Target, a bacterial OsmC family peroxiredoxin: MERTRFWSSDSGRCETMAERYLTGEVKAHSTGLPGRHILSARQNHLIFDDTVGHGGPGEAINALELFLGGITGCATMMVERIARAENVPLKHVEVSMEATIDTEAKHPGPPVLASARMRFRMAGVPEDKARQMVEIYKRR

Starting minibinder, 83 residues: GEMRRLKEELKEKLKKRGITVTEKMKKTKDDNVEYTIEMKNKKPDDPENNYIFFLAIIFYFLSFFFDFPDFRFLLRSFLRFLS

A model of the two together, with the target as the first chain:
């Protein structure tokens, strides 16, 4: 039996107002359709597919694109947070990332990448402010 | 700070293994700025270098968003491996 507690001033177990540590979880699983997968986090879901060249349906982003999307998503959010904190008049930010795959590689590991390029396009930002934001970004 | 130094050390050690990291900032039209980071693997036929490149992408690009003790520990371990 669980007791409801508020105003937890004692050492006992009661409902906390805030946690020091928060855990995020992501799950990816197969679907029974070859090369089609589902990624889930909390109540949110998205499909990702193997490419047609790898025998999949090719109707959704692939695993490499999902990986790059995580990086670009973090970059986009961080630029916006820095601009807000520094009162920079950022009108728009786009972060893109390209990865070049060596299609002739012959080992079973992750995709063989020849290059990766991340590009930030920041609108409404004077060059001196953009350099300041990049320096703050790099110090992180 | 320390993360900045670790990233510079990473770039130096990666360069010795044929992996280059370059950065460029360019002003475009009307208050638009473009900043580019590019990492290239010049030895894609080497299986060990391919795994190193994948880890380098992870450590270098994520170090711009994450700076905490466990991440620094893993990055220092990677740098030691590269030595």
């Amino acid at each position: 039996m669980e007791r409801t507690r508020f105003w937890s001033s004692d050492s006992g177990r009661c409902e906390t107002m805030a946690e020091r540590y928060l855990t995020g979880e992501v799950k990816a699983h197969s679907t029974g359709l070859p090369g089609r997968h589902i990624l889930s986090a909390r109540q949110n879901h998205l499909i990702f597919d193997d490419t047609v060249g790898h025998g999949g349906p090719g109707e959704a982003i692939n695993a490499l694109e999902l990986f790059l999307g995580g990086i670009t998503g973090c970059a986009t959010m961080m630029v916006e947070r820095i601009a807000r904190a520094e009162n920079v008049p950022l009108k728009h930010v786009e972060v893109s990332m390209e990865a070049t795959i060596d299609t002739e590689a012959k080992h079973p590991g992750p995709p063989v990448l020849a290059s990766a390029r991340m590009r930030f396009r920041m609108a409404g930002v004077p060059e001196d402010k953009a350099r300041q934001m990049v320096e703050i970004y790099k110090r992180r | 700070g320390e993360m900045r130094r670790l990233k510079e050390e990473l770039k130096e050690k990666l360069k010795k293994r044929g992996i280059t990291v370059t950065e460029k900032m360019k002003k475009t039209k009307d208050d638009n700025v473009e900043y580019t980071i590019e990492m290239k693997n010049k030895k894609p036929d080497d299986p060990e270098n391919n795994y190193i490149f994948f880890l380098a992408i992870i450590f270098y690009f994520l170090s711009f968003f994450f700076d905490f003790p466990d991440f620094r520990f893993l990055l220092r371990s990677f740098l030691r491996f590269l030595s």

The binder's second strand pairs with the target strand running from A114 to M122, while its second helix covers a neighboring hydrophobic surface that includes target F67, C74, M78 and L113. All structures and binding outcomes here are computed predictions, not measurements. Substitutions always refer to the binder, and the starting sequence is the first lead.

## Design 1

I58M+F65Y alters the second helix, where I58 contacts target F67 and F65 contacts target C74, A75, M78 and Y137. The pair is predicted to leave affinity about as it is, so the lead stands. M58 only grazes target F67, while Y65 lies against target C74, M77 and M78, apparently preserving enough nonpolar contact.

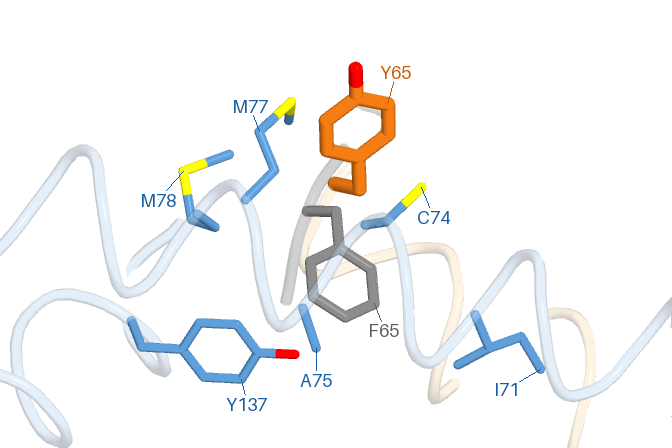
F65Y near target C74, M77 and M78, with the old side chain gray, the new one orange and target residues blue. Throughout, dashed lines are the polar contacts of just the one model drawn; the text follows the consensus of the predictions, so the two can differ.

## Design 2

M25A+K40R+I58N replaces M25, which rests on target A130, R131 and V134; K40, which skims target A114 and S115; and I58, beside target F67. This variant is predicted to bind more weakly than the current lead and is dropped. The model cannot place it reliably. Losing two hydrophobic side chains is a plausible cause, though neither is tested alone.

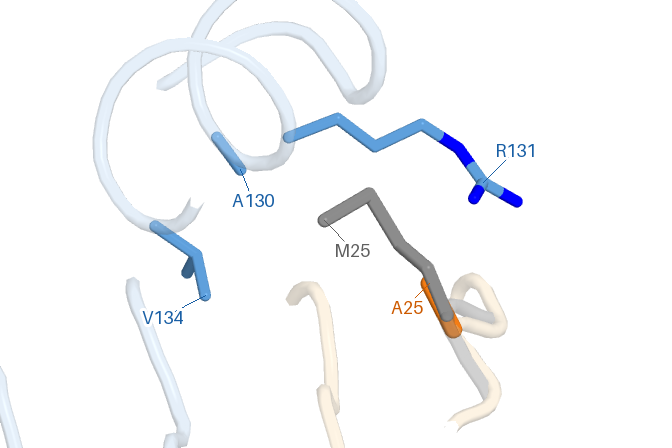
M25A with target A130, R131 and V134.

## Design 3

In E23N+M39F, the original E23 forms a salt bridge with target K138, and M39 pairs its backbone with target A116. The predicted verdict is unfavorable, and the pair is discarded. Again no dependable binding geometry emerges, so contacts cannot distinguish the lost charge from the added bulk as a cause.

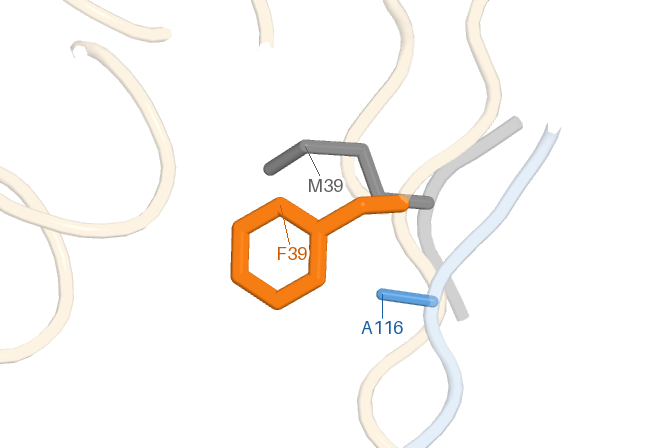
M39F with target A116.

## Design 4

E38W+N50E changes residues touching target R117 and V112, respectively. The combination is modelled as affinity-neutral and is not retained. W38 still lies against target R117, and E50 keeps its V112 contact while hydrogen-bonding to target H107, without evident net benefit.

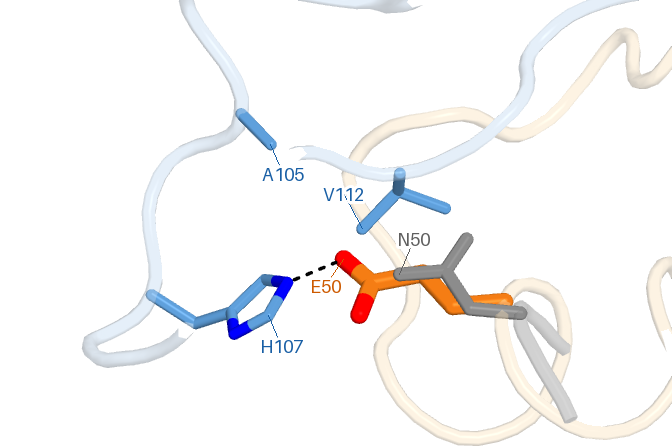
N50E with target A105, H107 and V112.

## Design 5

E38W+D67W replaces E38, next to target R117, and loop residue D67, which brushes target R140. Predicted affinity stays roughly unchanged, as does the lead. W38 again meets target R117, but W67 finds no lasting partner. Scattered gains elsewhere may offset binder F65 losing target A75 and Y137.

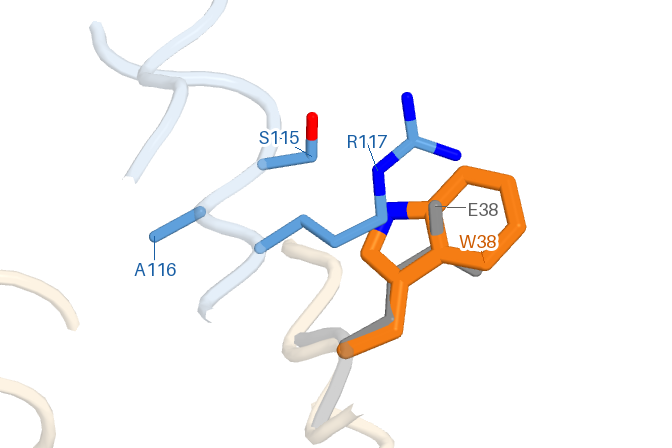
E38W with target S115, A116 and R117.

## Design 6

E38D+F54Y shortens the acid beside target R117 and adds a hydroxyl to F54, which has no stable target contact. The variant is expected to bind more strongly and becomes the current lead.

D38 forms a salt bridge with target R117. Y54 settles against target P110 and L113 and hydrogen-bonds to the P111 backbone, while binder N41 and N50 gain hydrogen bonds to the same loop. Tyrosine probably suits a loop offering both nonpolar surface and exposed backbone, but either substitution could contribute.

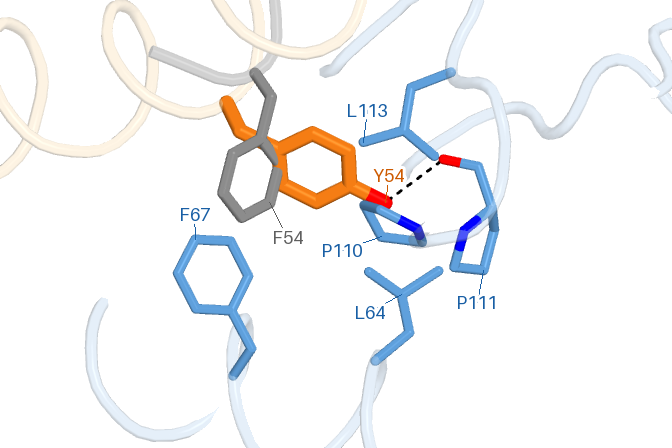
F54Y with target F67, P110, P111 and L113.

## Design 7

V33I enlarges a strand residue that pairs with the target M122 backbone and touches target A130. The computed verdict is neutral, and valine stays. I33 keeps both interactions and adds side-chain contact with target M122 and E127, suggesting that extra bulk fits here but earns little.

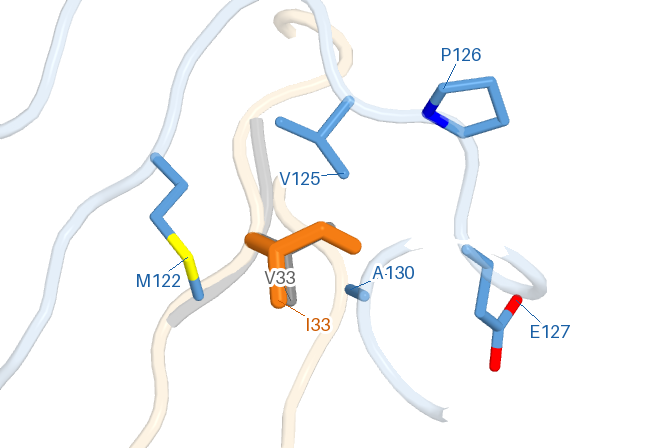
V33I with target M122, E127 and A130.

## Design 8

N32T+F53Y changes N32, which contacts target A123, and F53, which spans target L113 through A116. The pair is predicted to reduce affinity and is set aside. T32 meets the target only loosely. Y53 hydrogen-bonds to the target A116 backbone but loses close nonpolar contact with A114 and A116. Either loosening could account for the decline.

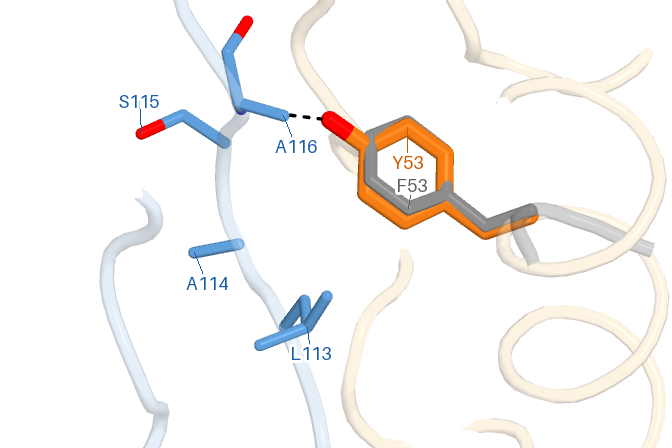
F53Y with target L113, A114, S115 and A116.

## Design 9

Y54I+F65M removes two rings: Y54 at target P110, P111 and L113, and F65 at target C74, A75 and M78. Predicted affinity weakens, so both rings stay. I54 hardly reaches target P111 and cannot make the hydrogen bond, M65 loses target A75, and binder F53 loses target A116. The lost loop anchor is a likely contributor.

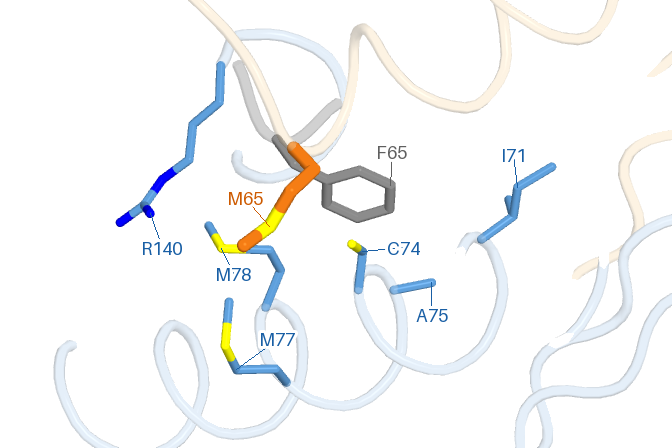
F65M with target C74, A75 and M78.

## Design 10

V33A+F61M trims V33, beside target M122 and A130, and replaces F61, which contacts target I71, M97 and M118. This variant is predicted to bind more strongly than the current lead and takes its place.

A33 retains only its backbone pairing, and M61 only target M118. Binder P44 gains target D102, F65 trades target C74 for F120, and E23 loses its salt bridge. These contacts do not readily explain the improvement, although flexible methionine may let the helix settle differently.

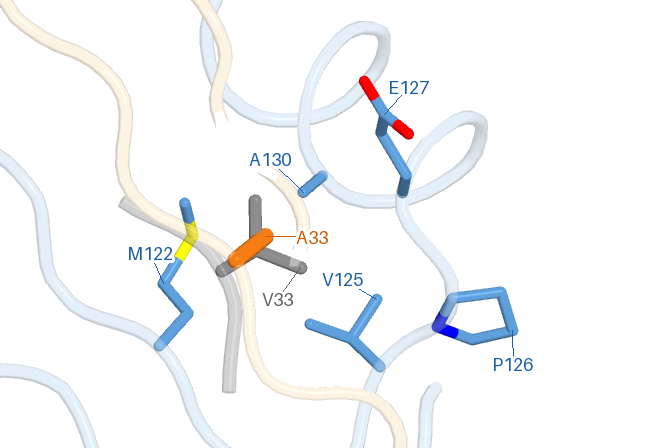
V33A with target M122, V125 and A130.

## Design 11

D31P+A33V+Y35F alters three residues that make backbone hydrogen bonds: D31 with target G124 and V125, A33 with target M122, and Y35 with target F120. Y35 also lies against target F120 and V134. The predicted verdict is favorable, and all three substitutions are carried forward.

P31 gives up its hydrogen bonds, the restored V33 contacts target M122, V125 and A130, and F35 keeps the tyrosine's partners. Fuller nonpolar coverage or a stiffer loop may help, but the effects cannot be separated.

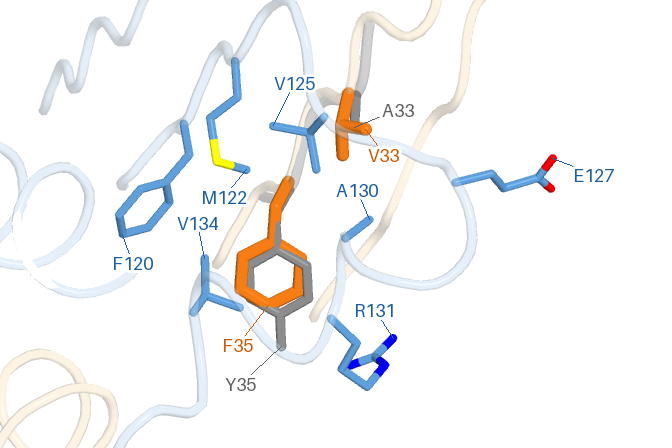
Y35F and A33V with target F120, M122, V125, A130 and V134.

## Design 12

M25A+F64Y changes M25, on target A130 and R131, and F64, on target V134. The modelled effect is reduced affinity, and the lead is unchanged. A25 shifts to target V134 and Y137, Y64 moves to Y137, and binder D67 loses a salt bridge with target R140. Both designs containing M25A fare worse, hinting that the longer side chain matters, though neither isolates it.

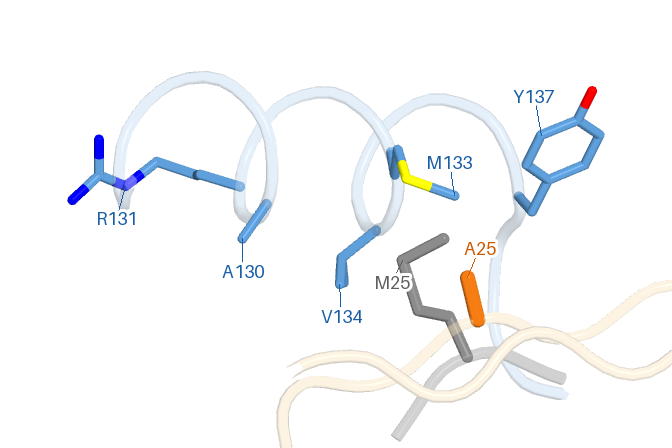
M25A with target A130, R131, V134 and Y137.

## Design 13

F53I replaces the ring covering target L113, S115 and A116. It is predicted to weaken affinity and is not kept. Of these partners, I53 reaches only L113. Together with design 8, this suggests that phenylalanine fits this stretch of target strand better than a branched or hydroxyl-bearing side chain.

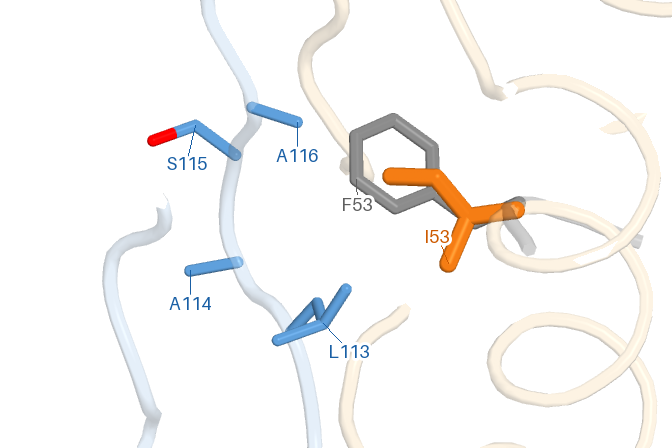
F53I with target L113, S115 and A116.

## Design 14

N41L+Y54L replaces N41, hydrogen-bonded to the target L113 and A114 backbone, and Y54, which contacts target F67, P110 and L113 and bonds to P111. The variant is expected to bind far more weakly than the current lead and is dropped.

L41 keeps its pairing with target A114, but the hydrogen bonds to target L113 and P111 disappear, and L54 touches only L113. Binder P44 and N50 also lose target H107. Removing both polar anchors probably loosens the hold on this loop.

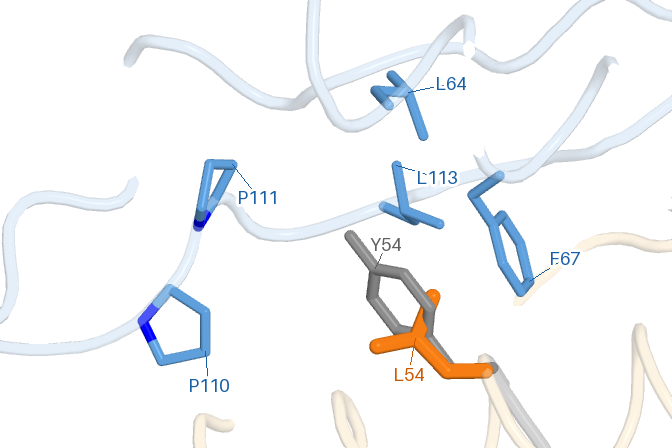
Y54L with target F67, P110, P111 and L113.

## Design 15

F66W+D67S alters the loop after the second helix, where F66 contacts target C74 and D67 forms a salt bridge with target R140. The computed verdict is neutral, and neither substitution is adopted. W66 merely brushes target R140, and S67 has no persistent partner. New contacts from binder E23 to target Y137 may compensate, or this loop may contribute little.

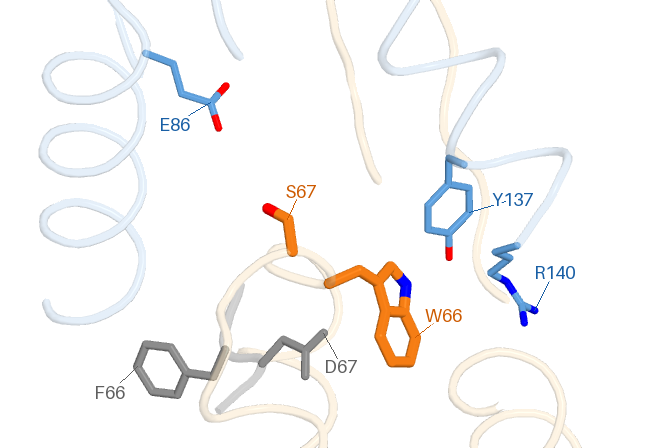
F66W and D67S near target Y137 and R140, with the old binder laid onto the new pose.

## Design 16

F64L replaces a ring that rests on target V134. The substitution is predicted to enhance affinity and gives the new lead. L64 contacts target F120 and makes a backbone hydrogen bond with target I136. Binder I37 gains side-chain contact with target M118, and M61 gains target C74 as F66 loses it. The smaller side chain appears to allow a closer fit than an aromatic ring does.

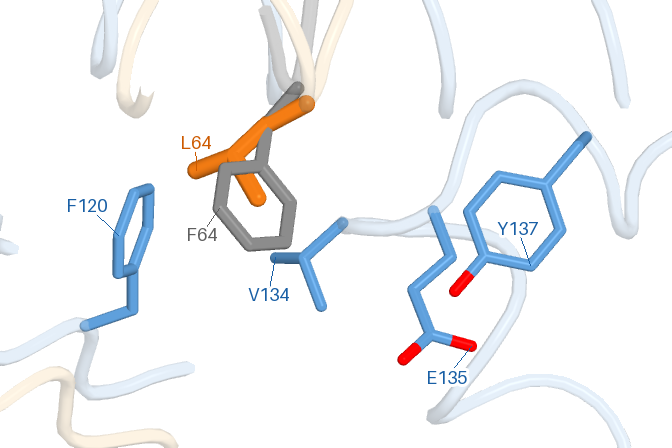
F64L with target F120, V134, E135 and Y137.

## Final design and target preferences

Design 16 is the best overall, carrying D31P+Y35F+E38D+F54Y+F61M+F64L. Its predicted binding is far stronger than that of the starting sequence, and its interface is modelled with confidence.

Final sequence: GEMRRLKEELKEKLKKRGITVTEKMKKTKDPNVEFTIDMKNKKPDDPENNYIFYLAIIFYMLSLFFDFPDFRFLLRSFLRFLS

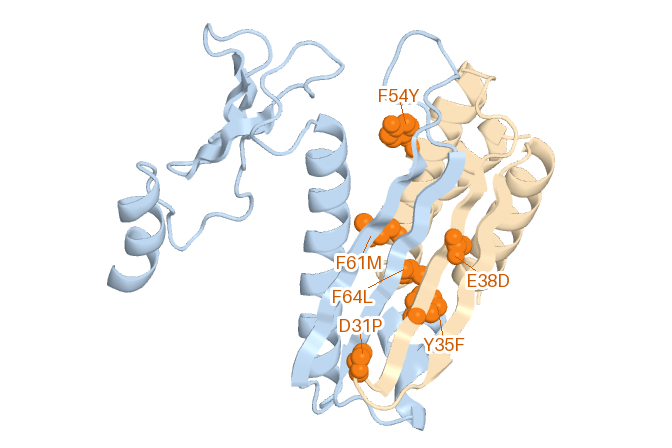
The final complex, with the target pale blue, the binder pale orange and side chains that differ from the start shown as orange spheres.

The predictions favor a binder strand, spanning positions 32 to 41, that pairs with target A114 to M122. Along it, nonpolar V33, F35 and I37 cover target M118, F120 and M122, while acidic E34 and D38 meet target R117, R119 and R121. At the target loop around P111, the preferred side chains can hydrogen-bond to backbone, as binder N41, N50 and Y54 do.

On the binder helix, the models favor phenylalanine at 53 and leucine at 64, the two preferences supported by single substitutions. Hydrophobic I58, M61 and F65 cover the target helix from F67 to I82, and binder M25 covers target A130 and R131.

Extra bulk at binder positions 33, 38, 66 or 67 brings no predicted gain. The changes to avoid are isoleucine at 53 and, on evidence from combined substitutions, alanine at 25, tyrosine at 53 or 64, and aliphatic residues at 54, especially together with loss of N41.